Fitting a nanobody to a loop-rich site on YopX

A protein surface that mixes aromatic rings, charged side chains and exposed backbone poses an awkward chemical problem. A binder has to cover the nonpolar parts while leaving each polar group either a partner or access to water. The site considered here, on the YopX protein from Janthinobacterium, was such a surface, built mostly from loops.

The target sequence was: MTASIVAATFIASEGEYLEAVIEVGGQRLHVMDEFGGAQMAAGTQVQLELWPMPGELDDWDAIFRANPGREQGLRRLDGWRYLALGVVTQVDPVICDCGLLQLENPFTTHDARCVGAYVGVTVARLDACLA

The starting binder, a nanobody of 123 residues, was: QVQLVETGGGLVQPGGSLRLSCTASGFTVGESAMNWVRQAPGKGLEWLSGITPDDGRIYYVDSVKGRFTISRDNAKNTLYLQMNSLQPDDTAVYFCARLVKETGGYPNPEIYWGQGTQVTVSS

Co-folded model of the target and the binder:
């Protein structure tokens, strides 16, 4: 339920239907365009909400081993998918701080000892809409 | 009732060895994704090693490769961590962690932890 609001620069529409490339904090992100980017000039600055779509089930068991470097950020996998690397900042709900993106309940636990753990979670797609 | 109990910690000299055990009840260790993590004083959890469900693929963080060995004994429903060449910076509370795949449409694994066992490496 926590929104990830970013200041973005529209770069291009490319690739798959409704694929937009934006730049946030020097990083290029491939997102689903729900903000009208196809009608924007390259270089247009816009405030966006980023919404992480849940990943596939195929890496559910990798959440710890996916972040052995204890990193915070987003790493593009393939197509629309990202590996979100982050640190747990609270439980109930679990919030994972991945830098420019915060994930709510990418996994569940009630054990507060999980705060400070580094994890990696697959995000199937980032959807971007006007903030 | 799911329960994880870690044992085998203690005080050891640098260069020494310990074997940690995590005895599980309420679930089958071999059918779960099992992990070892640790927490040093004043620091966050550090993932060390994991073993996948069923086929038993094994992973380590680089800092413990060659020194630590994860294993499981499904007949005893127990996960192990053999720790060799221990150094003072291995001092921490060690926990086993069980990841459970949720069913019902959203792939949010649930994590279960034991109470932990203290390992202290000191001369």
């Amino acid at each position: 339920m926590t929104a990830s609001i970013v200041a973005a620069t529209f770069i291009a529409s490319e690739g798959e239907y409704l694929e937009a490339v934006i730049e946030v904090g020097g990083q290029r992100l491939h997102v689903m365009d729900e903000f009208g980017g196809a009608q924007m000039a390259a270089g247009t600055q816009v405030q966006l909400e980023l919404w992480p779509m849940p990943g596939e089930l195929d890496d559910w068991d990798a959440i710890f081993r996916a972040n052995p470097g204890r990193e915070q950020g987003l790493r593009r996998l393939d197509g629309w998918r990202y590996l979100a690397l982050g640190v747990v900042t609270q439980v109930d709900p679990v919030i994972c701080d991945c830098g420019l993106l915060q994930l709510e309940n990418p996994f569940t636990t009630h054990d507060a000892r999980c705060v400070g753990a580094y994890v990696g979670v697959t995000v199937a797609r980032l959807d971007a809409c006007l903030a | 009732q799911v329960q994880l109990v870690e044992t085998g910690g203690g005080l050891v000299q640098p260069g020494g060895s310990l074997r940690l055990s995590c005895t599980a009840s309420g679930f089958t260790v071999g059918e779960s994704a099992m992990n070892w993590v640790r927490q040093a004083p004043g620091k966050g959890l550090e993932w060390l090693s994991g073993i996948t469900p069923d086929d038993g693929r094994i992973y380590y963080v680089d800092s413990v490769k060659g020194r630590f060995t994860i294993s499981r004994d499904n007949a005893k429903n127990t996960l192990y961590l053999q720790m060799n060449s221990l150094q003072p910076d291995d001092t921490a509370v060690y926990f086993c962690a069980r990841l459970v795949k949720e069913t019902g449409g959203y792939p949010n694994p649930e994590i279960y932890w034991g109470q932990g066992t203290q390992v202290t490496v000191s001369s």

All structures and binding outcomes were computed, and none was measured. Residues were numbered sequentially along each chain, not by an antibody convention. Each mutant was made from and compared with the template, meaning the best design up to that point.

In the starting model, the binder's CDR3 lay across target Trp60, Ile63, Phe64 and Phe107 and formed backbone hydrogen bonds with target Thr108. CDR1 and CDR2 also met target Trp60, while framework residues reached target Phe64, Arg65 and Arg113.

The first mutant carried A33G and P109I and was predicted to be a tighter binder than the starting design. Binder Ile109, in CDR3, kept proline's contact with target Phe107 and its backbone pairing with Thr108, added further hydrogen bonding there, and reached target Leu57 and Trp60. Isoleucine offers a branched hydrocarbon and the backbone NH that proline lacks, and either may have helped. Binder Gly33 largely withdrew from target Trp60 and Asp61, and binder Asn108 let go of target Asn105 and Pro106. Both edits were carried forward, their separate contributions unknown.

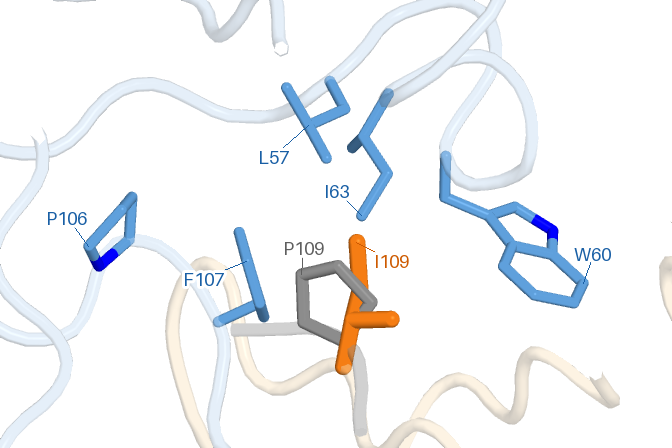
P109I is shown among target Leu57, Trp60, Ile63 and Phe107, with the old side chain gray, the new one orange and target residues blue. These views use one predicted model apiece and draw its polar contacts as dashes; the text goes by what most predictions agree on, which may be fewer bonds.

After P53N and E102R, the binder was expected to hold the target more tightly than the template did. In CDR2, Asn53 lay against target Trp60, where proline had met both Trp60 and Asp61. Binder position 102 had no lasting contact before or after, although binder Pro107 gained one with target Thr108. These contacts did not readily explain the gain; a more positive CDR3 might have suited the site's acidic residues. This mutant became the template.

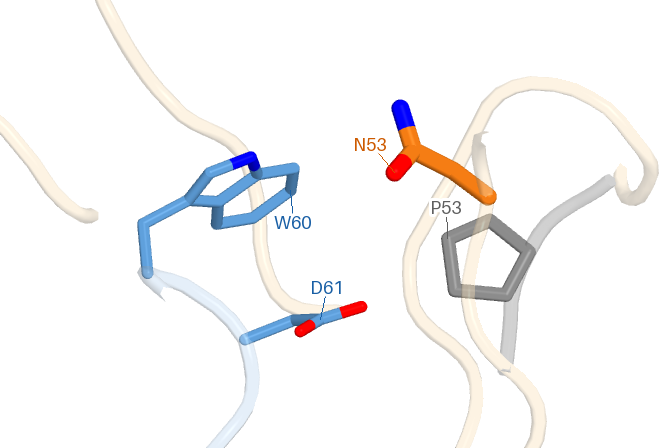
P53N is shown beside target Trp60 and Asp61.

In the N35W and I111N mutant, predicted recognition of the target was far poorer. The binder could not be placed reliably, so only the old contacts offered clues. Binder Ile111 had rested on target Phe64 and Phe107, a poor setting for a polar amide, while tryptophan added bulk at a CDR1 position that had not engaged the target. Either edit could have been responsible, and neither was kept.

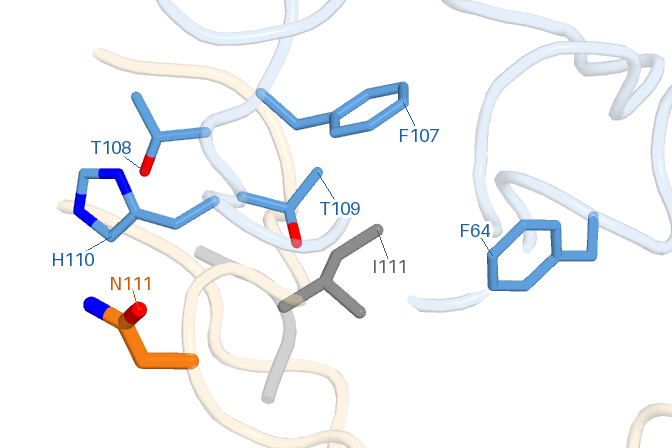
I111N is laid onto the template's pose, near target Phe64, Phe107 and Thr108.

Together, P107L and I109R made the modelled binding far worse. Binder Pro107 had touched target Asn105, Phe107 and Thr108, and leucine held none of them. Binder Arg109 preserved isoleucine's contacts and added hydrogen bonds to the backbone of target Trp60 and Pro106, but CDR2 lost contacts with target Trp60 and Asp61. The new bonds may not have repaid the cost of placing a charge among nonpolar groups.

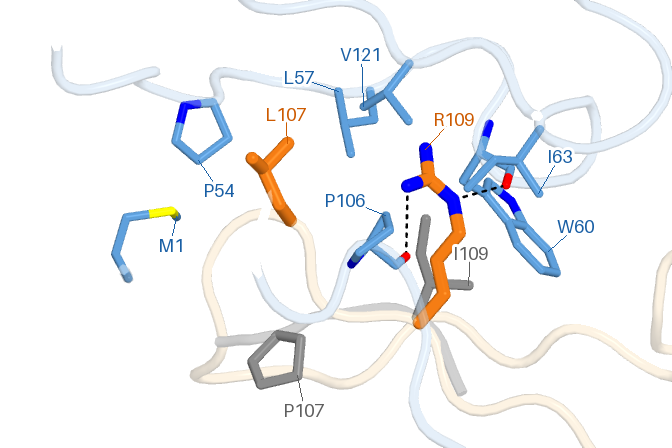
I109R and P107L are shown with target Pro54, Leu57, Trp60, Ile63 and Pro106.

For P107H, N108P and I109V, the computed verdict was a large loss. Binder Val109 retained isoleucine's partners, but His107 only grazed the target loop on which proline had rested. Binder position 108 stayed out of contact. Shifting a proline along by one residue moves a backbone restraint, so CDR3 may have favored a less suitable shape.

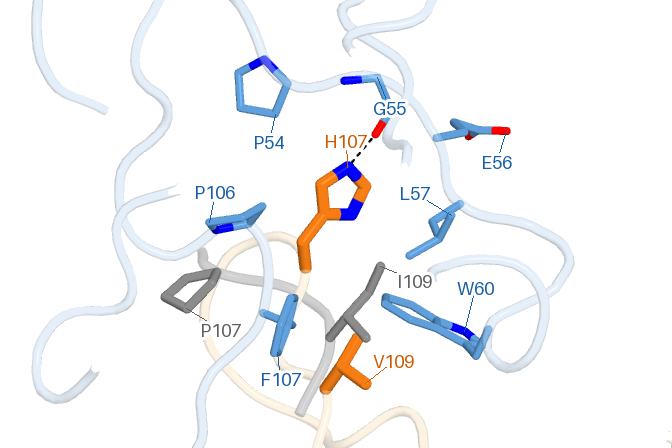
I109V and P107H are shown with target Pro54, Trp60, Pro106 and Phe107.

The next mutant, K101R with I111T, was predicted to be a looser binder than the template. Binder Arg101 stayed on target Trp60 and gained a hydrogen bond to the backbone of Leu57. Binder Thr111 added one to the backbone of target Thr108 but no longer reached Phe64, and binder Leu99 lost target Ile63. Extra hydrogen bonding apparently did not make up for reduced nonpolar contact.

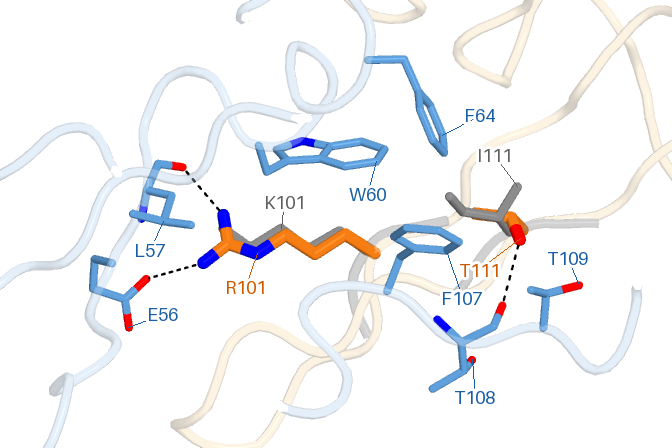
I111T and K101R are shown with target Leu57, Trp60, Phe64, Phe107 and Thr108.

After K101M, Y106I and E110Y, the modelled binder held on far more loosely. Binder Met101 traded target Trp60 for Leu57 and gave up lysine's charge. Binder Tyr106 had lain against target Met1 and Pro54 and hydrogen-bonded to the backbone of Glu104, and isoleucine did none of this. Binder Tyr110 found no partner, so little seemed to offset the losses.

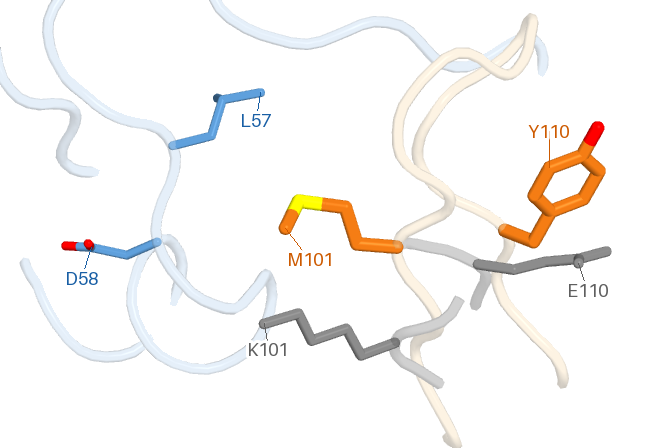
K101M and E110Y are shown with target Leu57 and Asp58, with the old binder laid onto the new pose.

In the Y106D and P107L mutant, computed recognition was poorer. Binder Asp106 lost all of tyrosine's contacts, and Leu107 merely brushed target Thr108, leaving Asn105 and Phe107 behind. A short carboxylate and a flexible leucine probably made poor substitutes for a broad aromatic ring and a rigid proline.

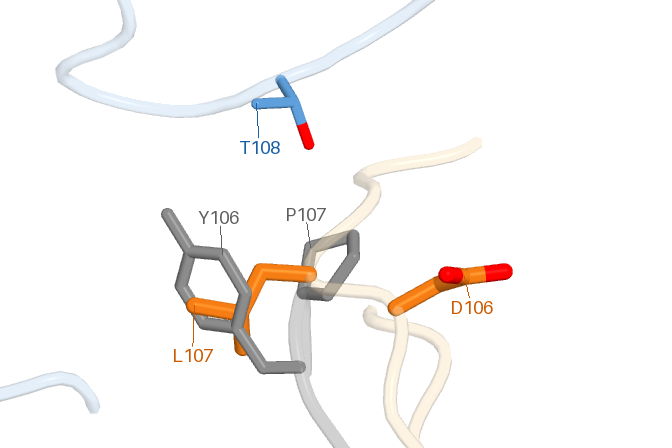
P107L and Y106D are shown with target Thr108, with the old binder superposed on the new pose.

The pair Y106I and P107Y made predicted binding worse. Binder Ile106 kept only target Pro54. Binder Tyr107 left proline's partners for target Pro54, Leu57, Pro106 and Val121 and hydrogen-bonded to the backbone of Thr122. Meanwhile binder Asn53 lost target Trp60, and binder Leu99 lost target Ile63. The new ring may have gained its foothold at the expense of the fit elsewhere.

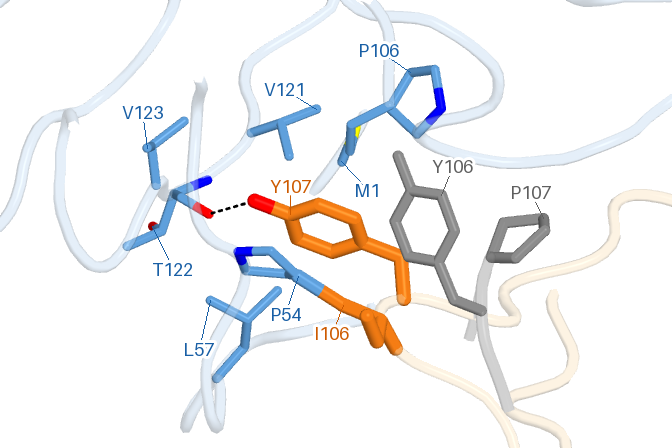
P107Y and Y106I are shown with target Pro54, Leu57, Pro106, Val121 and Thr122.

For G33D and L99F, the predicted verdict was a large loss. Binder Asp33 put a negative charge near target Asp61, which probably repelled it. Binder Phe99 kept leucine's contacts with target Asp61 and Phe64 but missed Ile63. The backbone pairing of binder Ile111 with target Thr108 also disappeared, suggesting that charge, bulk or both had unsettled the interface.

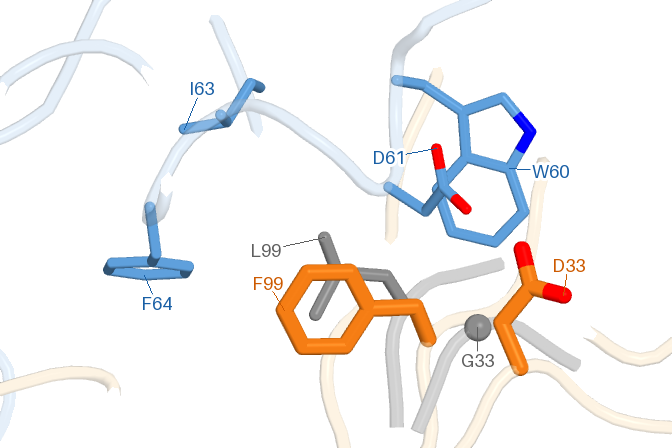
L99F and G33D are shown with target Trp60, Asp61, Ile63 and Phe64.

Combining L99E, K101R and I111F gave a far looser binder in the prediction. Binder Glu99 lost target Ile63 and Phe64 and only skimmed Asp61, itself an acid. Binder Arg101 left target Trp60 for the backbone of Leu57. Binder Phe111 added target Ile63 to isoleucine's contacts, so the carboxylate at a formerly nonpolar position was a likely culprit, though it was not tested alone.

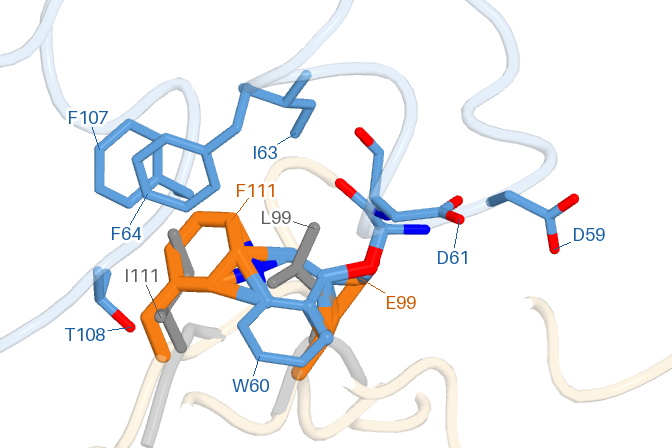
I111F and L99E are shown with target Asp61, Ile63, Phe64 and Phe107.

After K101V, I109Y and I111Q, the binder was expected to hold on far more loosely. No dependable arrangement of the complex emerged. The replaced side chains had together covered target Trp60, Ile63, Phe64 and Phe107, and shortening one, enlarging another and making the third polar plausibly spoiled that cover.

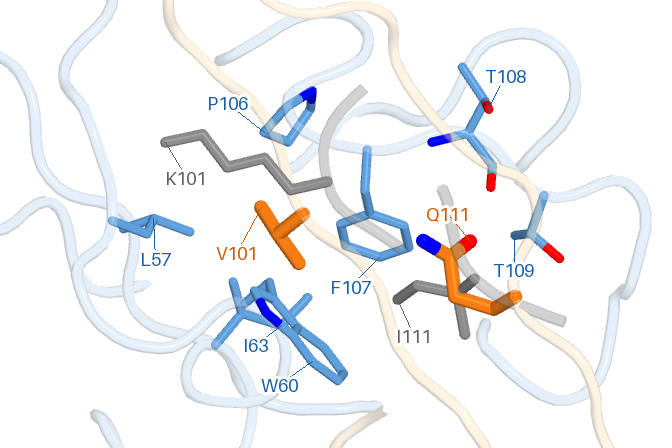
I111Q and K101V are shown with target Trp60, Ile63, Phe107 and Thr108.

In the Y106G and I109L mutant, modelled recognition was poorer. Binder Gly106 had no side chain to replace tyrosine's contacts and probably made the loop more flexible. Binder Leu109 retained target Trp60, Phe107 and the backbone pairing with Thr108, but lost Ile63. Leucine and isoleucine differ only in branching, so shape may have mattered here, although the missing tyrosine could equally have explained the result.

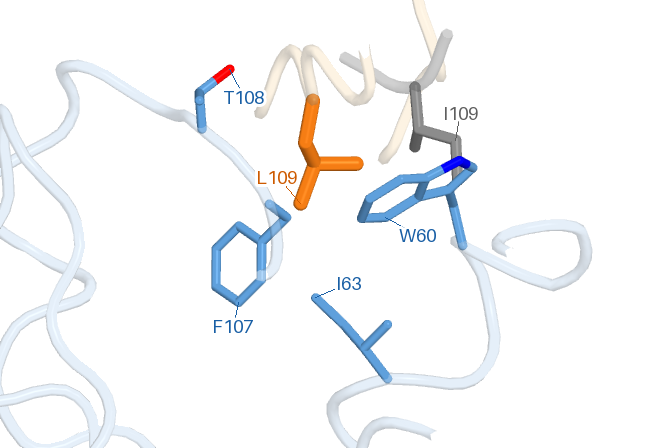
I109L is shown with target Trp60, Ile63, Phe107 and Thr108, with the old binder laid onto the new pose.

The edits L99M, V100I and Y106N made computed binding worse. Binder Met99 added target Trp60 to leucine's partners, whereas Ile100 lost valine's faint touch on that ring. Binder Asn106 kept none of tyrosine's contacts, and neighboring Pro107 came away from target Asn105 and Phe107. Losses along this stretch of CDR3 may have outweighed any benefit from methionine.

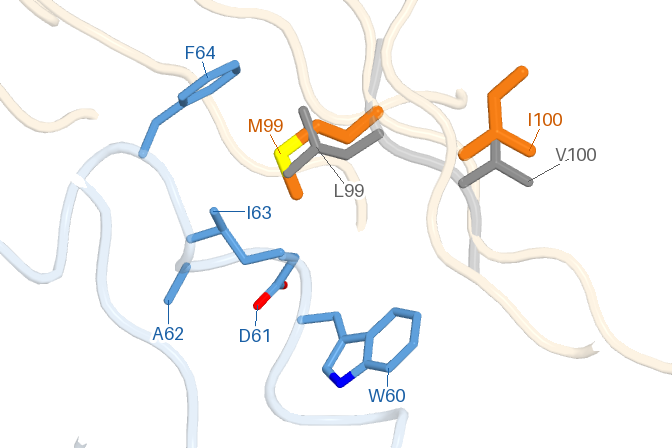
L99M and V100I are shown with target Trp60, Asp61, Ile63 and Phe64.

For N53P, L99I and V100T, the predicted verdict was a gain. Binder Ile99 reached target Trp60 while keeping Asp61, Ile63 and Phe64. The restored binder Pro53 met target Trp60 and Asp61, binder Thr100 remained marginal, and binder Asn35 came against target Phe64. Fuller coverage of the aromatic rings was a reasonable explanation, though no single edit could be credited. Position 53 had now changed in both directions within improved mutants, leaving its preference open. This mutant became the template.

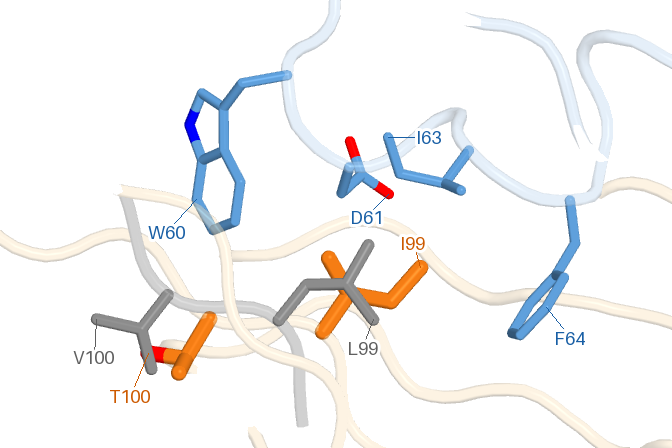
L99I and V100T are shown with target Trp60, Asp61, Ile63 and Phe64.

The mutant bearing Y106D, I109R and I111E was predicted to be a far looser binder than this template. Its position on the target could not be established. The old side chains had covered target Pro54, Trp60, Ile63, Phe64 and Phe107, and charged replacements would presumably have had to shed water for little return there.

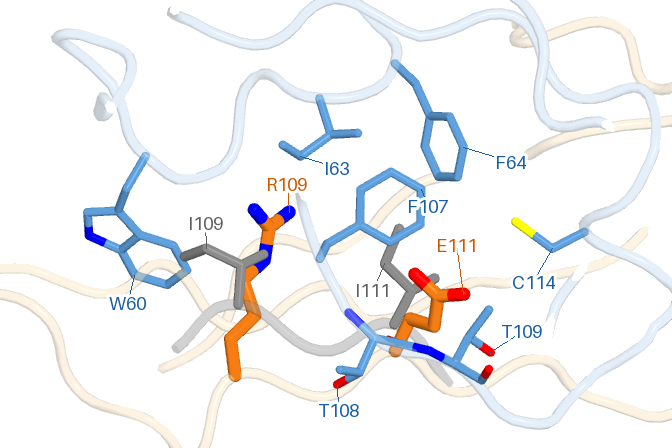
I109R and I111E are laid onto the template's pose, among target Trp60, Ile63, Phe64 and Phe107.

After Y106P and E110R, the modelled hold on the target was far looser. In this template, binder Tyr106 lay on target Pro54 and hydrogen-bonded to the backbone of Asn105; proline kept only a glancing contact with Pro54. Binder Pro107 also lost target Phe107. Binder Arg110 was as peripheral as glutamate had been, which pointed toward the tyrosine edit without excluding an effect of charge.

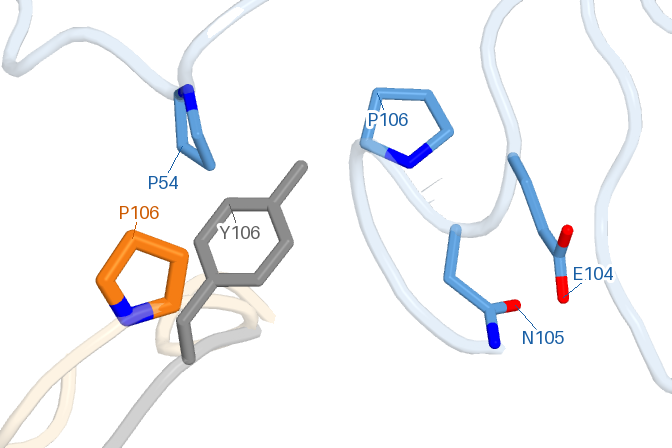
Y106P is shown with target Pro54, Glu104, Asn105 and Pro106.

In the Y59K and Y106V mutant, predicted recognition was far poorer. Binder Lys59, in CDR2, formed a salt bridge with target Asp59 but still lay against target Arg65, now setting like charges together where tyrosine had been neutral. Binder Val106 lost its hold on the target altogether. The salt bridge apparently could not offset these changes, and the template stood.

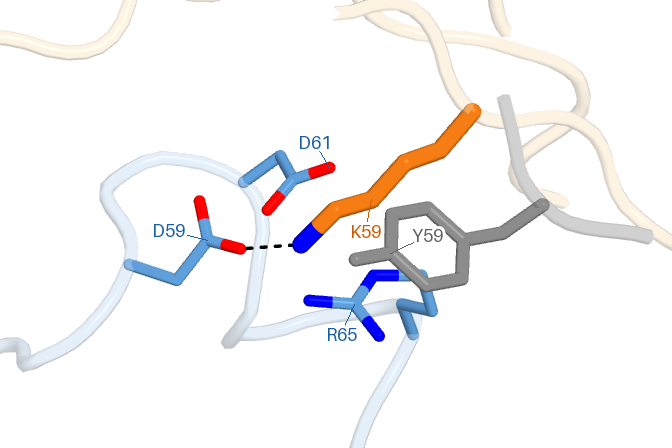
Y59K is shown with target Asp59, Asp61 and Arg65.

The best design overall was therefore the mutant made by N53P, L99I and V100T. It differed from the start by A33G, L99I, V100T, E102R and P109I, and it was predicted to bind far better, with a confidently modelled interface.

Its sequence was: QVQLVETGGGLVQPGGSLRLSCTASGFTVGESGMNWVRQAPGKGLEWLSGITPDDGRIYYVDSVKGRFTISRDNAKNTLYLQMNSLQPDDTAVYFCARITKRTGGYPNIEIYWGQGTQVTVSS

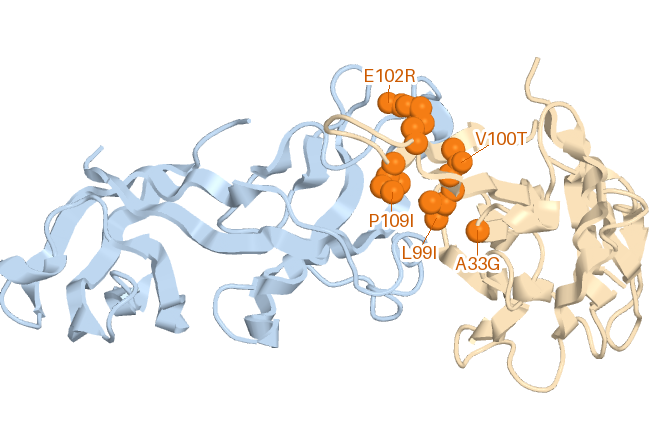
The whole final complex is shown with the target pale blue, the binder pale orange and the side chains that differ from the start as orange spheres.

Because edits always came in groups, the preferences at individual positions remained inferences. The predictions favored isoleucine at binder positions 99, 109 and 111, covering target Trp60, Ile63, Phe64 and Phe107, with the backbone of the latter two positions paired to target Thr108. They also favored binder Tyr106, which offered both a ring for target Pro54 and a hydrogen bond, followed by a rigid Pro107; every mutant that replaced either fared worse. Around this core, binder Trp47 and Trp113 enclosed target Phe64, while binder Lys101 and Arg57 formed salt bridges with target Glu56 and Asp59, respectively.

The predictions disfavored polar or charged side chains at binder positions 99, 109 and 111, and no mutant with an aromatic ring there improved. They also argued against placing an acid at binder position 33 beside target Asp61, or a base at binder position 59 beside target Arg65. Above all, they favored close nonpolar cover of the target's aromatic rings and intact backbone pairing over new hydrogen bonds or salt bridges gained at the expense of that fit.